How does a small protein hold on to a surface that mixes oily side chains with charges and exposed backbone? It has to cover the first without stranding the others away from water. The target here is a four helix bundle protein from Candidatus Wirthbacteria, possibly a single domain of it, and the binder is a 73-residue helical minibinder. All structures and outcomes below are a structural model's predictions, plausible but unverified by experiment.

Target sequence: MSYPQFEDLKVWQKARELTVATATVLVSCVDDRIRDQLQRDSLTILNNIAKGYERKGSHEFDRFLYIARGYCGEYKSTLYVAEDLRCISVEQRTALYETCTDIAKMLSGLIKHLKEDHAGPAPEVKVVEASAA

Starting binder: MSFKAFLALMAIIKAIFKVDDEDKLYKIAKILSKYFSKKQIRLALLLLYGDEEETEKKFKEIEKLIEEVKKEQ

A model of the two together, with the target as the first chain:
């Protein structure tokens, strides 16, 4: 019986798909800053999932999943600027946005279930009600 | 639950959805029922399959097997 690796995680597989789709869609984008930002964001999502898994601790995994979810937000925000600057079409923005949204939903579900399984201390983030932003 | 136990759970869940042999399914369901909680099983499913709806569907399949094992004891 082989041990599961981060490659077995569906959320990692979807983040890998996003990274490849980002590179493919933005090959024609003349705005280097926007192209580089989106590519960096997609890789950061992917790699935080992998890094969190490799930490082999429940509290550390949650932390990296929160970081990855934050970068999903940054990626989606940047997509609107890419569309406004005509680096991508509305169809391309919609497809990338949907894929990234699916990843964010998976991350949110995992974070929720990780909190429930541990029953004990939440991730080492300061009190959630204080940060209710 | 230890990290080794969690890795074993994920491996067991991967196996349960590859196997069509009733004897092997019964043995796997016994292990799941004896050593792991419903919450732990849901988390492992969500890690492997990602989607809440698919996770719940697969969880219900596992739950049926566990209930059958409990009735046979």
């Amino acid at each position: 019986m082989s041990y599961p690796q981060f490659e077995d995680l569906k959320v990692w597989q979807k983040a890998r798909e996003l990274t490849v789709a980002t590179a493919t869609v933005l090959v024609s984008c003349v705005d280097d800053r926007i192209r580089d930002q989106l590519q960096r964001d997609s890789l950061t999502i992917l790699n935080n999932i992998a890094k969190g898994y490799e930490r082999k601790g429940s509290h550390e995994f949650d932390r990296f999943l929160y970081i990855a979810r934050g970068y999903c937000g940054e990626y989606k925000s940047t997509l609107y600027v890419a569309e406004d600057l005509r680096c991508i079409s509305v169809e391309q923005r919609t497809a990338l946005y949907e894929t990234c949204t699916d990843i964010a939903k998976m991350l949110s579900g995992l974070i929720k279930h990780l909190k429930e399984d541990h029953a004990g201390p939440a991730p080492e983030v300061k009190v959630v009600e204080a940060s209710a932003a | 639950m230890s990290f080794k136990a969690f890795l074993a759970l994920m491996a067991i869940i991967k196996a349960i959805f590859k196997v069509d042999d009733e004897d092997k399914l019964y043995k796997i369901a016994k292990i799941l029922s004896k050593y792991f909680s419903k919450k732990q099983i849901r988390l492992a499913l969500l890690l492997l399959y990602g989607d809440e709806e698919e996770t719940e569907k697969k969880f219900k399949e596992i739950e049926k097997l566990i209930e059958e094992v409990k009735k046979e004891q």

Mutations are always in the binder. Each design is made from, and compared with, the reference: the best design so far, initially the starting binder.

Problem: Does K14R+L46I weaken or strengthen the binder's grip?

Solution: The model says it strengthens it, and this design becomes the reference. On helix 1, arginine keeps lysine's salt bridge to target D8. On helix 3, isoleucine still covers target L110 and H113 but leaves G109. Arginine's broad charged tip may suit the aspartate, though the binder also shifts position and neither mutation can be credited alone.

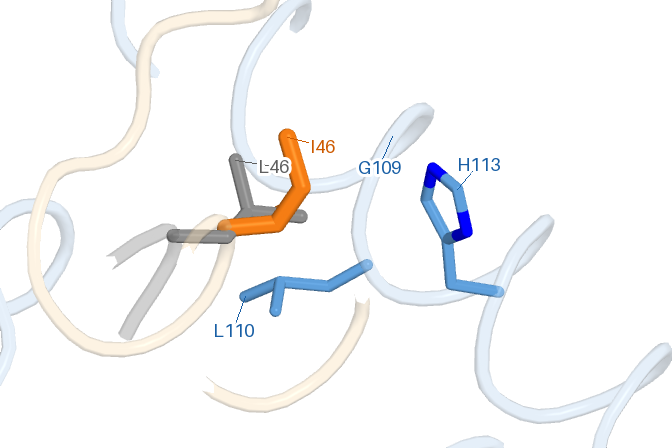
L46I beside target G109, L110 and H113, with the old side chain gray, the new one orange and target residues blue. In every panel, a dashed line is a polar contact in that particular model; the text goes by what most predictions agree on, which may be fewer bonds.

Problem: Hypothetically, would R14Y+V19N+I31Y make a worse binder or a better one?

Solution: Worse, by prediction, and the model cannot place it reliably. Tyrosine lacks the charge that pairs R14 with target D8, a plausible cost. The design also enlarges I31, which touches target V128 from helix 2, and changes V19, a loop residue with no lasting target contact.

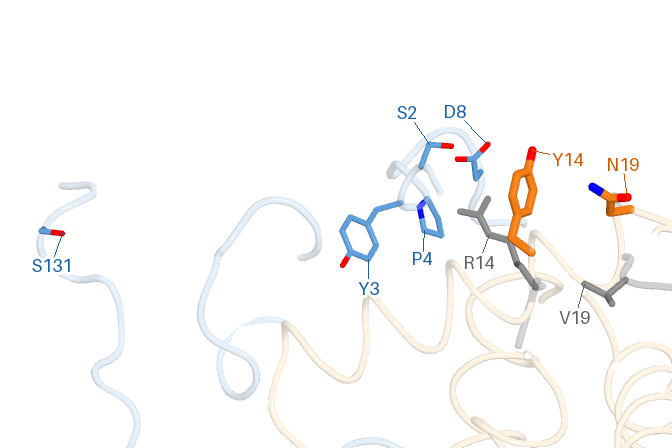
R14Y and V19N, with target S2, Y3, P4, D8 and S131.

Problem: How does binding shift, if at all, with L7S+F36L+G50Y?

Solution: Predicted binding falls sharply, leaving no dependable arrangement. Serine may be too short to replace L7 on helix 1 against target Y3 and Y53. In the loops, F36 loses the ring that meets target V125, and tyrosine adds bulk where G50 grazes target K10 and M106.

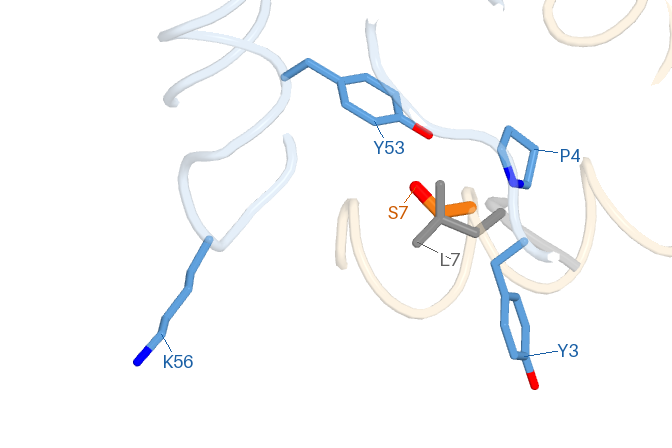
L7S with target Y3, P4, Y53 and K56.

Problem: Would M10V+R14H+V19H loosen or tighten the grip?

Solution: It is expected to loosen it, and the binder's placement becomes uncertain. M10 reaches from helix 1 to target P4 and Y53, which the shorter valine may not manage. Histidine, mostly neutral, is probably a poor substitute for R14 opposite target D8.

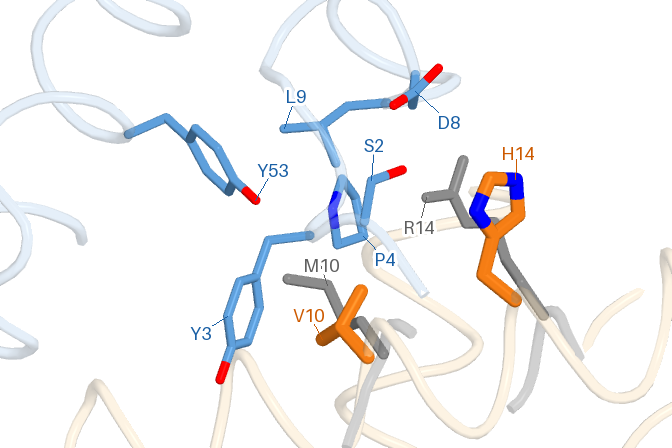
R14H and M10V, with target residues including P4, D8 and Y53.

Problem: Is A11I+R14E likely to bind worse or better?

Solution: Far worse, says the model, which finds no convincing complex. Glutamate puts a negative charge where R14 pairs with the negative target D8, so repulsion is a likely cause. Isoleucine may also crowd target M1 and Y3, which lie against the binder's small A11.

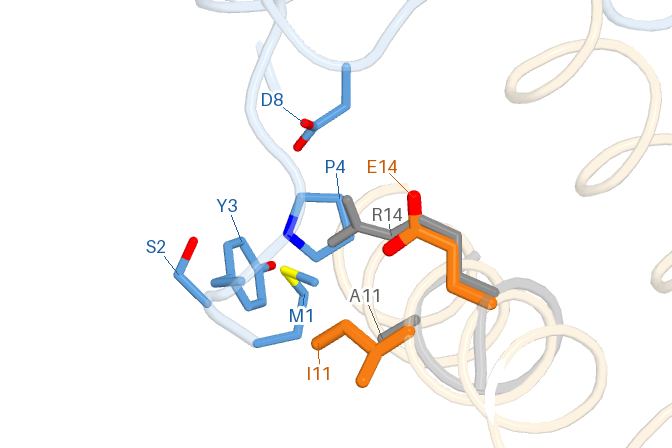
A11I and R14E, with target M1, S2, Y3, P4 and D8.

Problem: Which way, if either, does R14E+L43K+I46L move binding?

Solution: Steeply downward in the prediction, with no trustworthy placement. Besides reversing the charge facing target D8, it puts a charged lysine where L43 on helix 3 covers target H113 and L114. I46L merely restores the starting leucine, so it seems the least likely culprit.

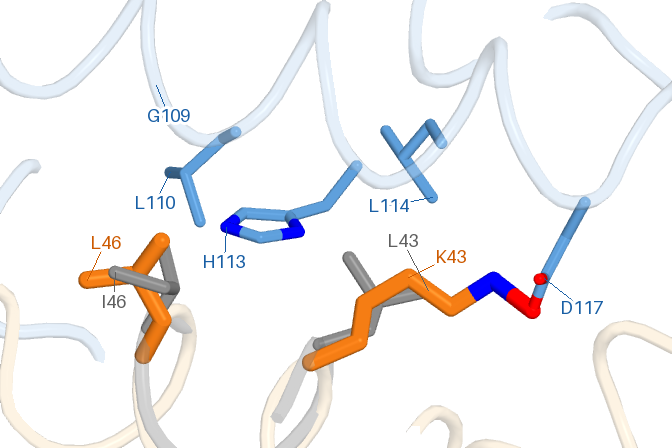
L43K and I46L, with target G109, L110, H113, L114 and D117.

Problem: Does V19D+F36L strengthen or weaken the hold on the target?

Solution: The modelled hold weakens, and the docking becomes unreliable. Leucine may cover target V125 less well than F36 does. V19 has no regular partner on the target, so the contacts cannot explain any effect of the aspartate.

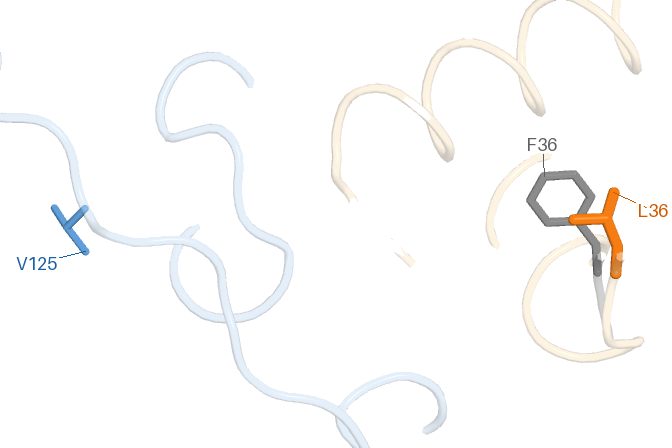
F36L beside target V125.

Problem: Suppose the binder carries S37T+L47A+T55V. Is it better or worse?

Solution: Far better, by prediction, and it becomes the reference. L47 on helix 3 lies against target L9, F61 and L110. Alanine gives up those contacts, but its backbone hydrogen-bonds to that of target K10. The binder shifts, and its M1 backbone gains a hydrogen bond to target D117.

A smaller side chain may let the helix settle more favorably. However, positions 37 (loop) and 55 (helix 4), though without steady target contact before or after, could contribute through the fold.

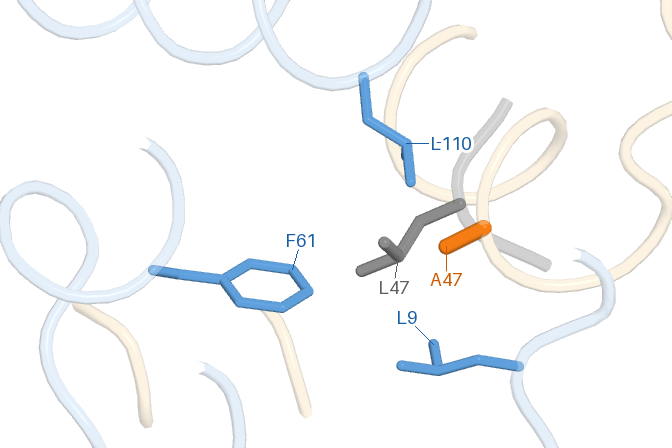
L47A with target L9, F61 and L110.

Problem: What happens to binding with L43E+G50Y?

Solution: It is predicted to drop greatly, and no clear binding mode emerges. L43 now covers target L110, H113 and L114, and burying a glutamate there is probably costly. Both charges have now fared badly at 43, though always alongside other mutations. Tyrosine may again crowd target K10 and M106.

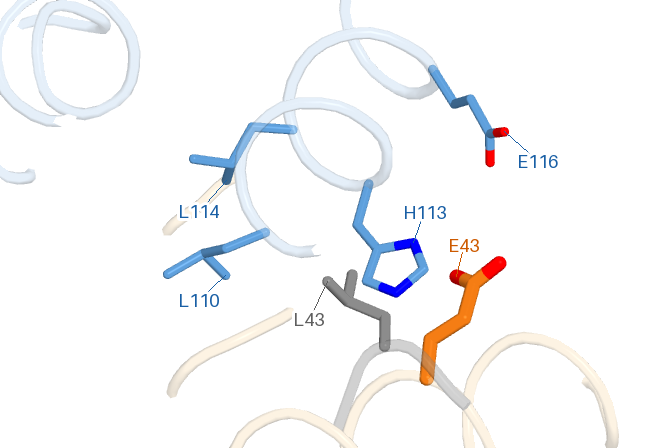
L43E with target L110, H113, L114 and E116.

Problem: Does F3L+R14N tighten or loosen the grip?

Solution: The computed grip is much looser, and the binder's position is in doubt. F3 on helix 1 nestles among target Y53, K56, G57 and F61, where leucine offers less surface and no aromatic ring. Short, neutral asparagine is unlikely to replace R14's salt bridge to target D8 and hydrogen bond to the target S2 backbone.

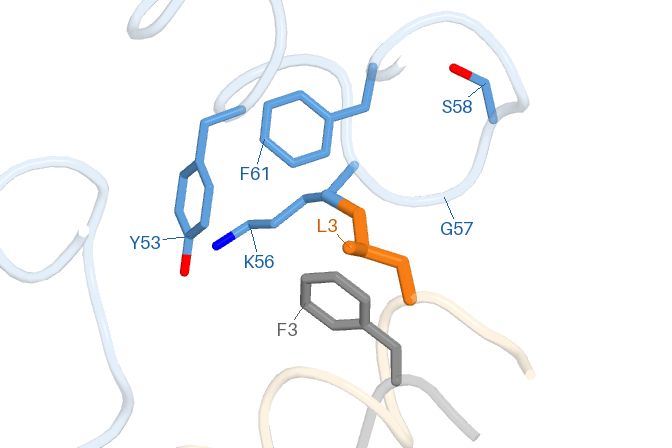
F3L with target Y53, K56, G57, S58 and F61.

Problem: Would M1E+F3G bind better or worse?

Solution: Much worse, in a model that cannot settle on a complex. Glycine removes the ring lying against target Y53 and F61 and may fray helix 1. The binder's M1 bonds to target D117 through its backbone, which glutamate retains, but the new side chain may repel that aspartate.

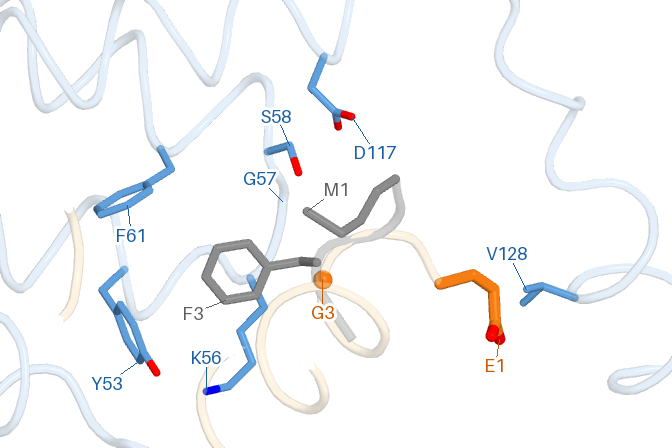
F3G and M1E laid onto the earlier design's pose, with target residues including Y53, F61 and D117.

Problem: Does binding rise, fall or stay put with L7Q+E67K?

Solution: Predicted binding rises, making this the reference. Glutamine keeps leucine's contacts with target Y3 and Y53, and adds hydrogen bonds to that Y53 and the target P4 backbone. It seems to supply both reach, which the earlier serine lacks, and a polar tip. Position 67 on helix 4 has no consistent target contact either way, but its charge reversal may contribute.

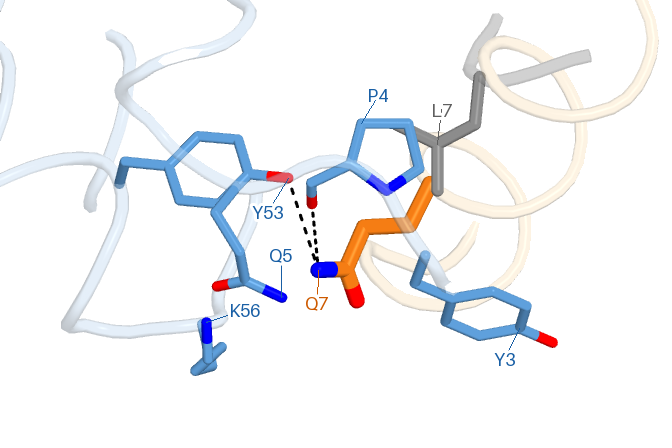
L7Q with target Y3, P4, Q5, Y53 and K56.

Problem: Is the grip stronger or weaker with R14E+A47F?

Solution: Far weaker, by prediction, with no credible docking. R14 lies against target P4 and pairs with D8, so glutamate again threatens repulsion. Phenylalanine, larger than the original leucine, may also push residue 47 away from its backbone bond with target K10.

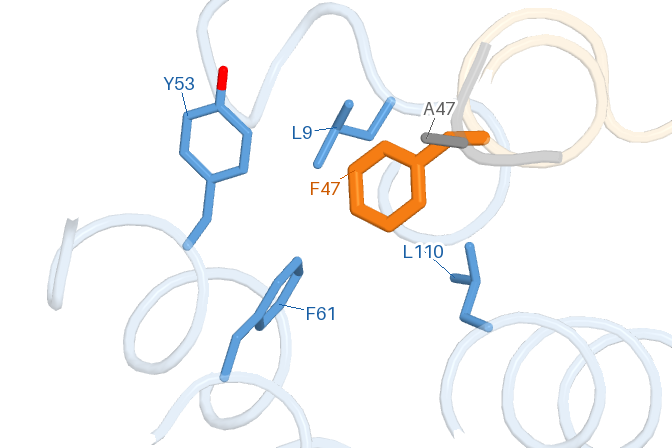
A47F with target L9, Y53, F61 and L110.

Problem: Would S33G+R42K make the binder worse or better?

Solution: Neither, as predicted binding is about the same, so the reference stays. Position 33 on helix 2 has no lasting target contact as serine or glycine. On helix 3, lysine keeps arginine's charge and only brushes target H113, as arginine does.

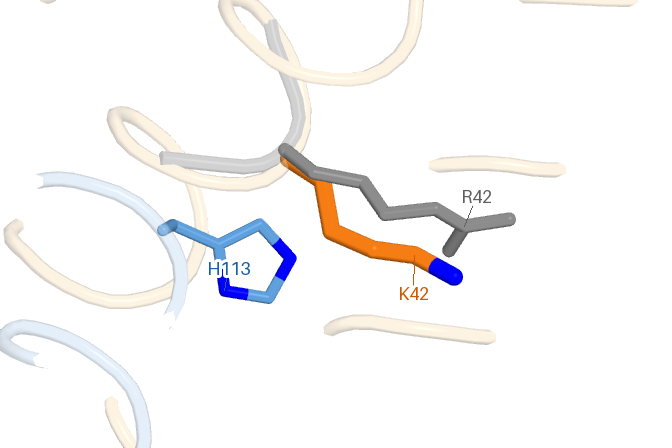
R42K beside target H113.

Problem: How does binding respond, if at all, to F3W+R42P?

Solution: It is expected to fall steeply, and the modelled complex is unreliable. Tryptophan may be too large for F3's niche among target Y53, K56, G57 and F61. Although R42 only skims target H113, proline could distort helix 3, so the ring's size need not be to blame.

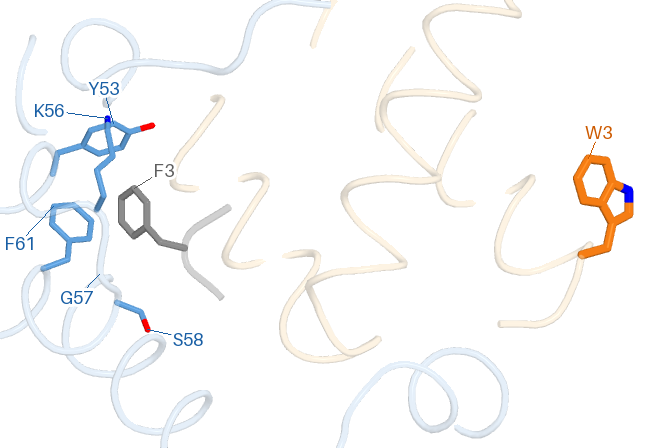
F3W laid onto the earlier design's pose, with target Y53, K56, G57, S58 and F61.

Problem: Does Q40R+R42F weaken or strengthen the grip?

Solution: The model weakens it greatly and offers no firm placement. Q40 on helix 3 hydrogen-bonds to target D117. Arginine might seem a natural partner for that aspartate, but it may be too long for the spacing. Phenylalanine at 42 also swaps a charge for a ring near target H113, and the two effects cannot be separated.

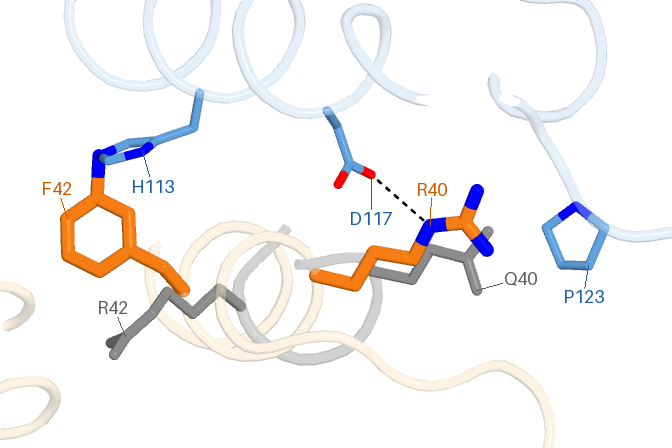
Q40R and R42F, with target H113, D117 and P123.

The best design overall carries L7Q+K14R+S37T+L46I+L47A+T55V+E67K. It is predicted to bind far better than the starting binder, with a confidently modelled interface.

Final binder: MSFKAFQALMAIIRAIFKVDDEDKLYKIAKILSKYFTKKQIRLALIALYGDEEEVEKKFKEIEKLIKEVKKEQ

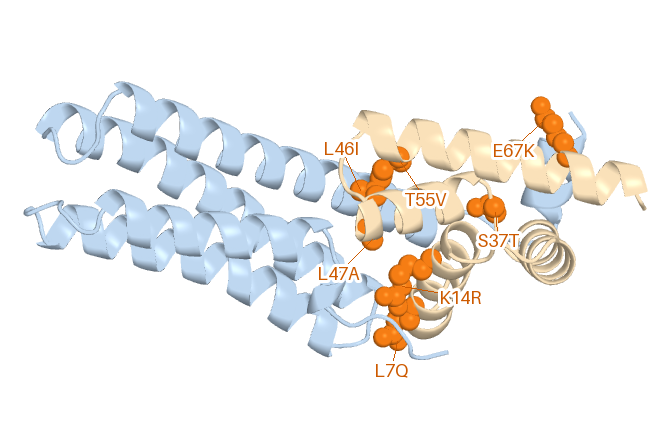
The whole final complex, with the target pale blue, the binder pale orange and side chains that differ from the start as orange spheres.

What, then, does this target want? On binder helix 1, the predictions favor phenylalanine at 3 against target Y53 and F61, helped by binder F6. They favor glutamine at 7 for the target's Y53 and P4 backbone, methionine at 10 and small alanine at 11 against target P4, and a positive residue at 14, with arginine in the best design, opposite target D8.

On helix 3, they favor leucine at 43 and isoleucine at 46 over target L110 and H113, and alanine at 47, whose backbone meets target K10. Binder Q40 and the binder's M1 backbone hydrogen-bond to target D117.

They disfavor losing the positive charge at 14, adding a charge at 43, resizing the ring at 3, placing bulk at 47 or 50, and putting proline in helix 3. Since every design combines mutations, each preference is an inference rather than an isolated effect.